The target was a bacterial antitoxin.

Target sequence: MDNRIEANPDICHGQPCIKGTRIMVYIIIELLESGLTPDDIVKDYYPQITKDDIKQCLHYAASLIKDQEYIPFEEATQH

Starting minibinder: SAARDEREFKALTPKAVRVVRKLEAKGAGKDLIQQAKNVIAEHAGLKSDSMVGRPLRKLESLHDQLKAELAAQ

Predicted complex (target, then binder):
């Protein structure tokens, strides 16, 4: 599976996007959150990408969360 | 600036989509909806931030029209 996510400073200002497009990963996540299926997104909004591109957006987002250290609730309230 | 236009387009896209979905649920605004989807798809393929200003102005106008259509429902 080719890596389809990149951070091109000329296109996405260093934010993760689907390669060759201006479609940011976070936009895909928000569209899915709103209730759109991958088929809806490709059919209705972004015919230039594939369902595999959308899956890679999800994988990228999950990897970011997985790589971050957990911040316990008690730490957020300590001063 | 071109970088500001890109940031604004990206911020506007999910807002416009939310209005589109509300109109779709009501079966209204089909022509405005298709125009908004076309502009969103056009933006995705642009090769430079300098090309974003015109699509941004179109999406801003369409977003206003979509909101007005929703309010008329």
């Amino acid at each position: 599976m080719d890596n389809r996510i990149e951070a091109n400073p000329d296109i996405c200002h260093g934010q993760p996007c689907i390669k060759g497009t201006r479609i940011m990963v976070y936009i895909i996540i928000e569209l899915l959150e709103s209730g759109l299926t991958p088929d809806d997104i490709v059919k209705d909004y972004y015919p230039q990408i594939t369902k595999d591109d959308i899956k890679q957006c999800l994988h990228y987002a999950a990897s970011l969360i997985k790589d971050q250290e957990y911040i316990p609730f008690e730490e957020a309230t300590q001063h | 600036s071109a970088a500001r236009d890109e940031r604004e387009f990206k911020a506007l896209t999910p807002k416009a989509v939310r209005v589109v979905r509300k109109l779709e649920a009501k079966g209204a605004g089909k022509d405005l909806i298709q125009q908004a989807k076309n502009v969103i798809a056009e933006h995705a393929g642009l090769k430079s931030d300098s090309m974003v200003g015109r699509p941004l102005r179109k999406l801003e106008s369409l977003h206003d029209q979509l909101k007005a259509e929703l309010a008329a429902q």

All structures and binding outcomes described here were computed, not measured.

## Round 1: Glu6Val/Lys10Leu/Ile40Arg/Ala41Gln

According to the prediction, Glu6Val/Lys10Leu/Ile40Arg/Ala41Gln made the binder far worse at holding the target. In the starting binder's first helix, Glu6 formed a salt bridge with target Arg22, and Lys10 contacted target Met24 and Tyr26. In its second helix, Ile40 lay against target Tyr45 and Tyr46, and the Ala41 backbone hydrogen-bonded to target Gln48. The variant could not be placed reliably, and no single edit could be blamed. The starting sequence remained the working design.

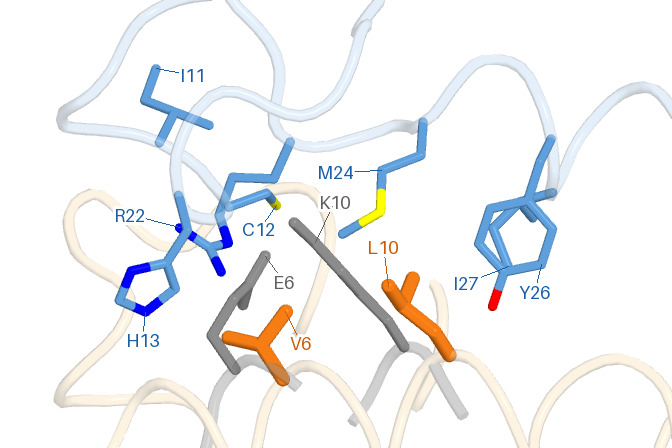
Lys10Leu and Glu6Val near target Arg22, Met24 and Tyr26, with old side chains gray, new ones orange and target residues blue. Each close-up shows one of several predicted models, with close polar atoms joined by dashes; the description keeps to bonds found in a majority of the models.

## Round 2: Ser61Asp

The Ser61Asp variant was compared with the working design, and its predicted binding was judged about equal. Neither side chain at this third-helix position kept a hold on the target, which probably explained the indifference. The edit was dropped.

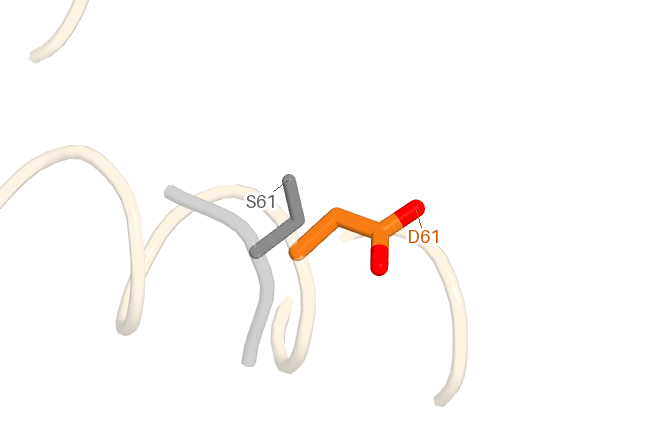
Ser61Asp, with no target residue close enough to draw.

## Round 3: Ala41Trp

Computed against the working design, Ala41Trp came out negative for binding. Alanine had bonded through its backbone to target Gln48, whereas tryptophan left the binding arrangement uncertain. Its large, rigid ring may have fitted poorly beside that target loop. Alanine stayed.

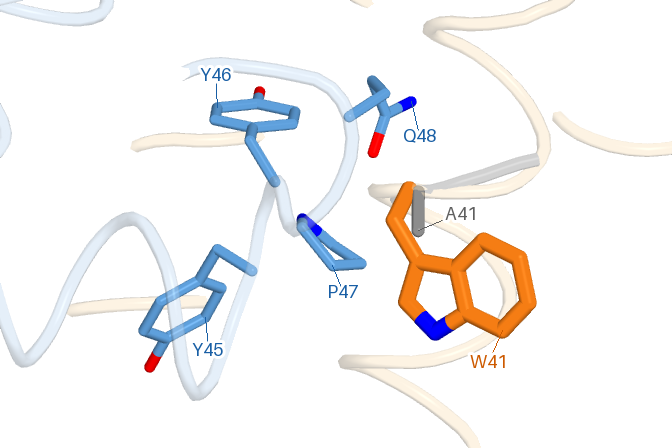
Ala41Trp beside target Tyr45, Tyr46, Pro47 and Gln48.

## Round 4: His43Tyr

As I read the prediction, His43Tyr was a non-event for binding. Both rings, on the binder's second helix, rested against target Arg22, suggesting that either flat surface could serve. Histidine was retained.

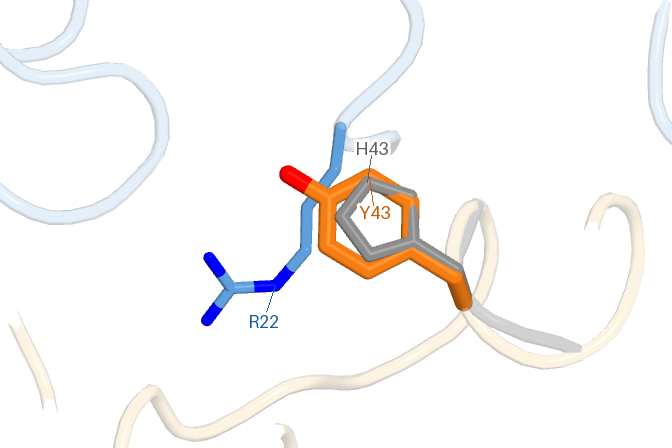
His43Tyr beside target Arg22.

## Round 5: Ala41Ser

Ala41Ser improved predicted binding. Serine preserved the backbone hydrogen bond to target Gln48 and added side-chain hydrogen bonds to that residue and to the backbone of target Tyr45. Its small hydroxyl group apparently satisfied polar partners that alanine's methyl could not. The edit entered the working design.

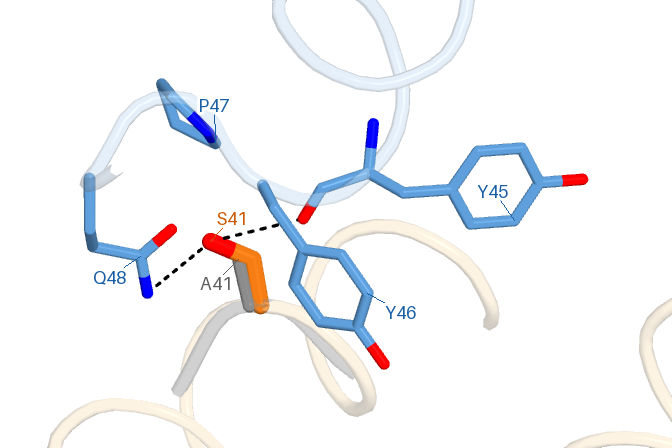
Ala41Ser with target Tyr45, Tyr46, Pro47 and Gln48.

## Round 6: Glu6Phe/Arg21His/Ser41Phe/Ala44Ile

By the prediction, Glu6Phe/Arg21His/Ser41Phe/Ala44Ile left the binder much less able to hold the target. The edits removed the binder's Glu6 charge and Ser41 hydroxyl, along with its Arg21 side chain, which had reached target Ser34, Gly35 and Leu36. Binder Ala44 had nestled against target Ile23 and Tyr46 while bonding backbone to backbone with target Arg22, a close approach that isoleucine might have obstructed. No dependable complex emerged, the causes could not be separated, and the set was discarded.

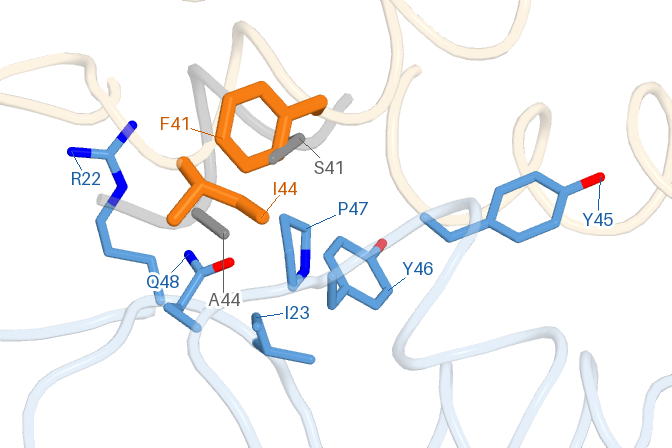
Ala44Ile and Ser41Phe near target Arg22, Ile23, Tyr46 and Gln48.

## Round 7: Leu46Ala

The Leu46Ala variant was weighed against the working design, and its modelled binding was judged worse. Leu46, in the loop after the binder's second helix, had made a backbone hydrogen bond to target Arg22. Alanine only grazed that residue, and new packing of binder Ala3 on target His13 and binder Lys10 on target Ile27 did not compensate. The leucine side chain may have held the loop in position for bonding, and it was kept.

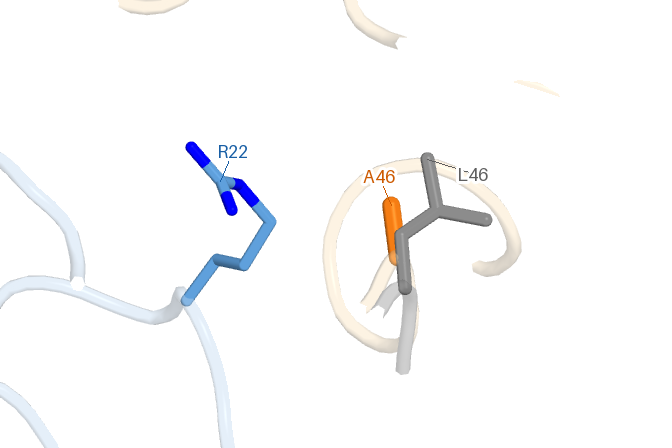
Leu46Ala near target Arg22.

## Round 8: Lys10Gln

The computed outcome of Lys10Gln was strongly positive for binding. Glutamine still lay against target Met24, but exchanged a backbone hydrogen bond to target Tyr26 for a side-chain bond to the backbone of target Arg22. A neutral amide plausibly suited that spot better than a positive charge near arginine. Binder Arg18 also gained a salt bridge with target Glu30. Gln10 joined Ser41 in the working design.

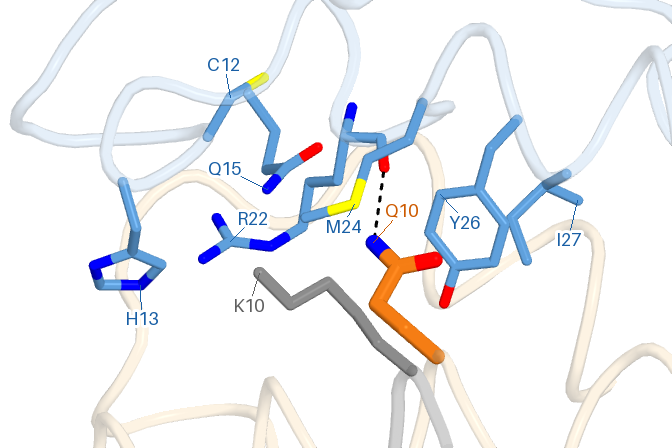
Lys10Gln among target Arg22, Met24, Tyr26 and Ile27.

## Round 9: Lys58Glu

To my eye, Lys58Glu made no real difference to predicted binding. Neither residue at this third-helix site engaged the target consistently. Elsewhere, binder Asp49 gained packing against target His13, and the bridge from binder Arg18 to target Glu30 disappeared, suggesting that it had contributed little to the previous gain. The working design was unchanged.

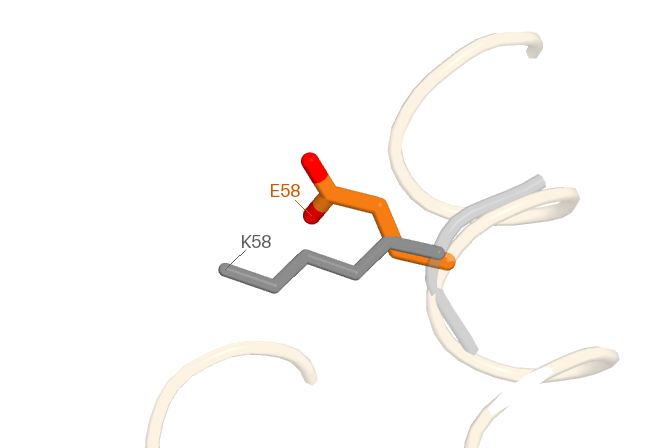
Lys58Glu, with no target residue within drawing range.

## Round 10: Ala11Pro/Thr13Ile/Ser48Thr/Lys58Glu

Ala11Pro/Thr13Ile/Ser48Thr/Lys58Glu strengthened modelled binding. On the binder's first helix, Thr13 had only brushed target Ile27 and Tyr46, whereas isoleucine settled against Ile27. Binder positions 11 and 48 remained marginal neighbours of target Tyr26 and Arg22, respectively, and position 58 still had no lasting contact. The bridge from binder Arg18 was again lost. The new hydrophobic contact was the likeliest benefit, although no variant isolated it. All four edits were carried forward.

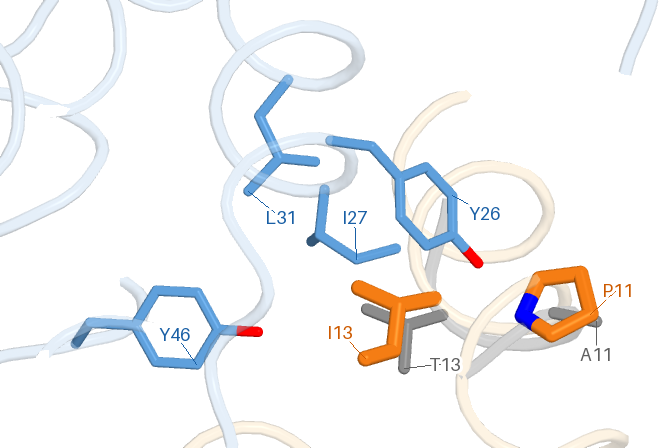
Thr13Ile and Ala11Pro near target Tyr26, Ile27, Leu31 and Tyr46.

## Round 11: Lys15Arg/Val20Ile/Lys37Arg/Ser41Arg

According to the prediction, Lys15Arg/Val20Ile/Lys37Arg/Ser41Arg left the binder about as good at holding the target. Binder Arg37 preserved lysine's packing and its salt bridge with target Asp44, and added a hydrogen bond to target Tyr45, which binder Ile20 now also leaned on. Binder Arg41 gave up serine's side-chain hydrogen bonds but kept the backbone bond and lay against target Pro47. Binder position 15 remained disengaged. Gains and losses may have cancelled, and the set was not adopted.

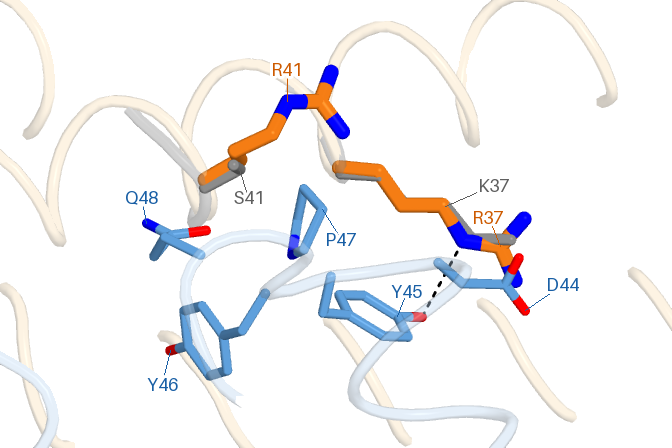
Ser41Arg and Lys37Arg beside target Asp44, Tyr45, Pro47 and Gln48.

## Round 12: Glu6Asn/Lys15Gln/Val20Leu/Leu46Phe

The Glu6Asn/Lys15Gln/Val20Leu/Leu46Phe variant was set against the working design, and its predicted binding was judged far worse. Target Arg22 lost both its salt bridge with binder Glu6 and its hydrogen bond with the backbone of binder residue 46. Binder positions 15 and 20 had little or no contact before or after. Farther away, binder Ile40 lost its packing on target Tyr46, and binder Ser41 its bond to target Tyr45. A looser grip around Arg22 was a plausible cause, though the edits were not separated. None was kept.

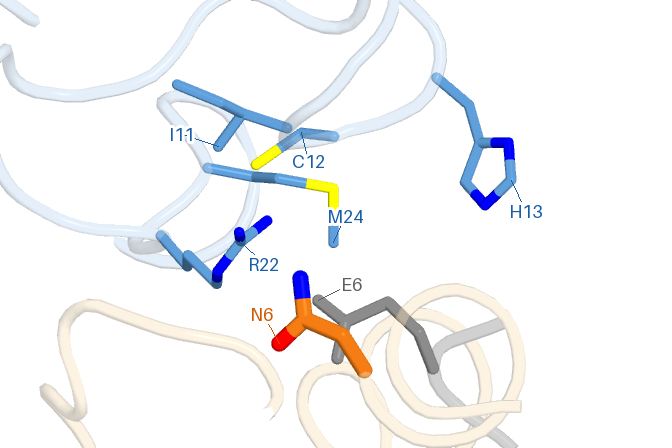
Glu6Asn near target Cys12, His13 and Arg22.

## Round 13: Val17Ile/Val20Leu/His43Tyr/Leu46Tyr

Computed against the working design, Val17Ile/Val20Leu/His43Tyr/Leu46Tyr was strongly negative for binding. Binder Ile17 retained valine's contacts with target Leu31 and Tyr45, binder Leu20 gained packing on that tyrosine, and binder Tyr43 still met target Arg22. However, binder Tyr46 lost the backbone bond to that arginine, as alanine and phenylalanine had. Binder Pro14 and Arg21 also lost touch with target Glu30 and Gly35, respectively. A disturbed loop, a shifted first helix or both could have been responsible. The working design stood.

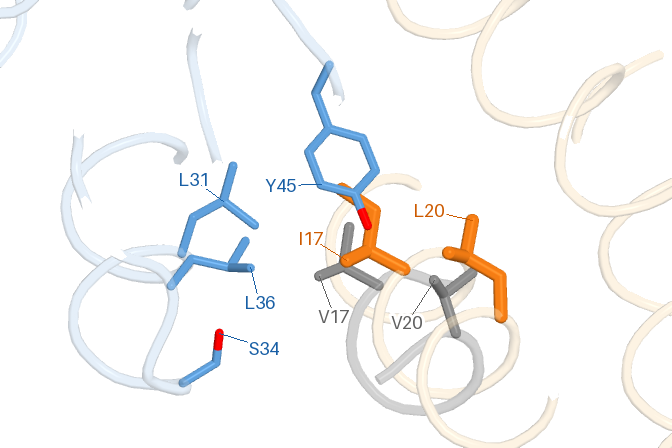
Val17Ile and Val20Leu with target Leu31, Ser34, Leu36 and Tyr45.

## Round 14: Arg21Gln

The way I saw it, Arg21Gln was a large loss for predicted binding. Glutamine kept the hydrogen bond to the backbone of target Ser34 but lost arginine's packing across target Ser34, Gly35 and Leu36. Binder Ile40 also parted from target Tyr46, and binder Ser41 lost its backbone bond to target Gln48. Arginine's length and broad, flat end seemed to matter beyond the hydrogen bond, and it stayed.

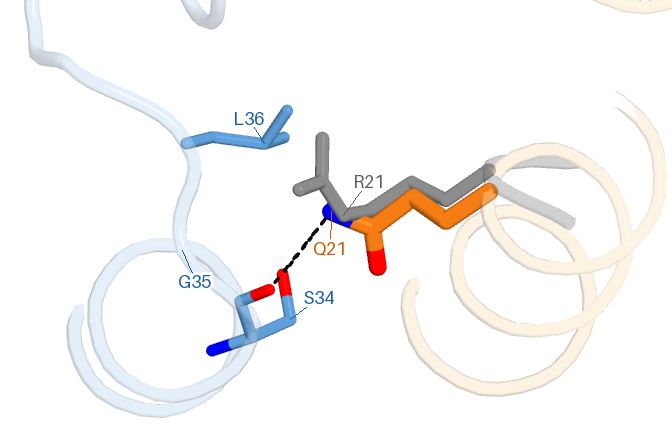
Arg21Gln beside target Ser34, Gly35 and Leu36.

## Round 15: Lys37Asn

Lys37Asn greatly weakened predicted binding. From the binder's second helix, lysine had stretched along target Asp44 and Tyr45 and paired with the aspartate's charge. Short, neutral asparagine offered only a hydrogen bond to that tyrosine, and binder Ile40 and Ser41 lost contacts too. Together with the arginine tolerated in round 11, this suggested a need for reach and positive charge. The edit was dropped.

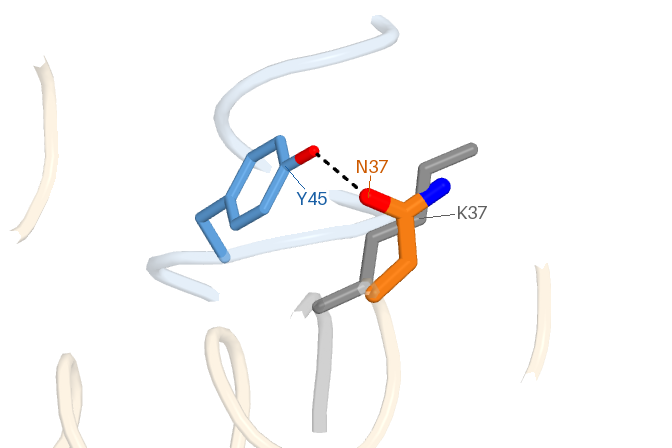
Lys37Asn near target Tyr45, with the old binder laid onto the new pose.

## Round 16: Val17Leu

In the prediction, Val17Leu made the binder far worse at holding the target. Leucine met target Leu31 and Tyr45 just as valine had, so its own contacts did not explain the drop. Along the same helix, however, binder Gln10, Pro14 and Arg21 lost packing on target Ile27, Glu30 and Gly35, respectively. Similar losses had accompanied isoleucine in round 13, hinting that extra bulk here displaced the helix. Valine was retained.

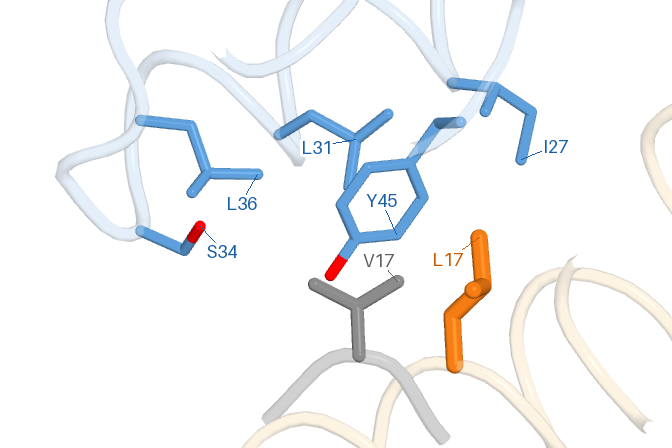
Val17Leu among target Ile27, Leu31, Leu36 and Tyr45.

## The final design

The best design was the one from round 10, carrying Lys10Gln/Ala11Pro/Thr13Ile/Ala41Ser/Ser48Thr/Lys58Glu. Its predicted binding was far better than that of the start, and its interface was modelled with confidence.

Final sequence: SAARDEREFQPLIPKAVRVVRKLEAKGAGKDLIQQAKNVISEHAGLKTDSMVGRPLRELESLHDQLKAELAAQ

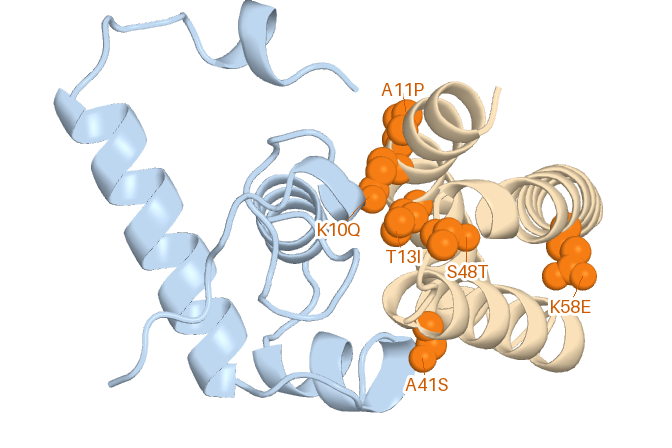
The whole final complex, with the target pale blue, the binder pale orange and side chains that differ from the start as orange spheres.

## What this target wanted from a binder

The predictions favored a polar network around target Arg22: salt bridges from binder Glu6 and Asp49, a neutral amide at binder position 10, and backbone hydrogen bonds from binder Ala44 and Leu46. Histidine or tyrosine served at binder position 43. Every replacement of Leu46 lost its bond, while Glu6 and Ala44 were changed only in groups and Asp49 was never tested.

Across target Ile27, Leu31, Tyr45 and Tyr46, the predictions favored closely fitted nonpolar side chains: the binder's Pro14, Val17, Ile40 and probably Ile13. Beside these, they favored long, basic binder residues, with Arg21 spanning target Ser34 to Leu36 and Lys37, or perhaps arginine, pairing with target Asp44. Serine's small hydroxyl was the best-supported choice at binder position 41.

The binder changes to avoid, on these predictions, were enlarging Val17, replacing Arg21 or Lys37 with shorter neutral residues, putting a bulky ring at position 41, and disturbing the loop at Leu46.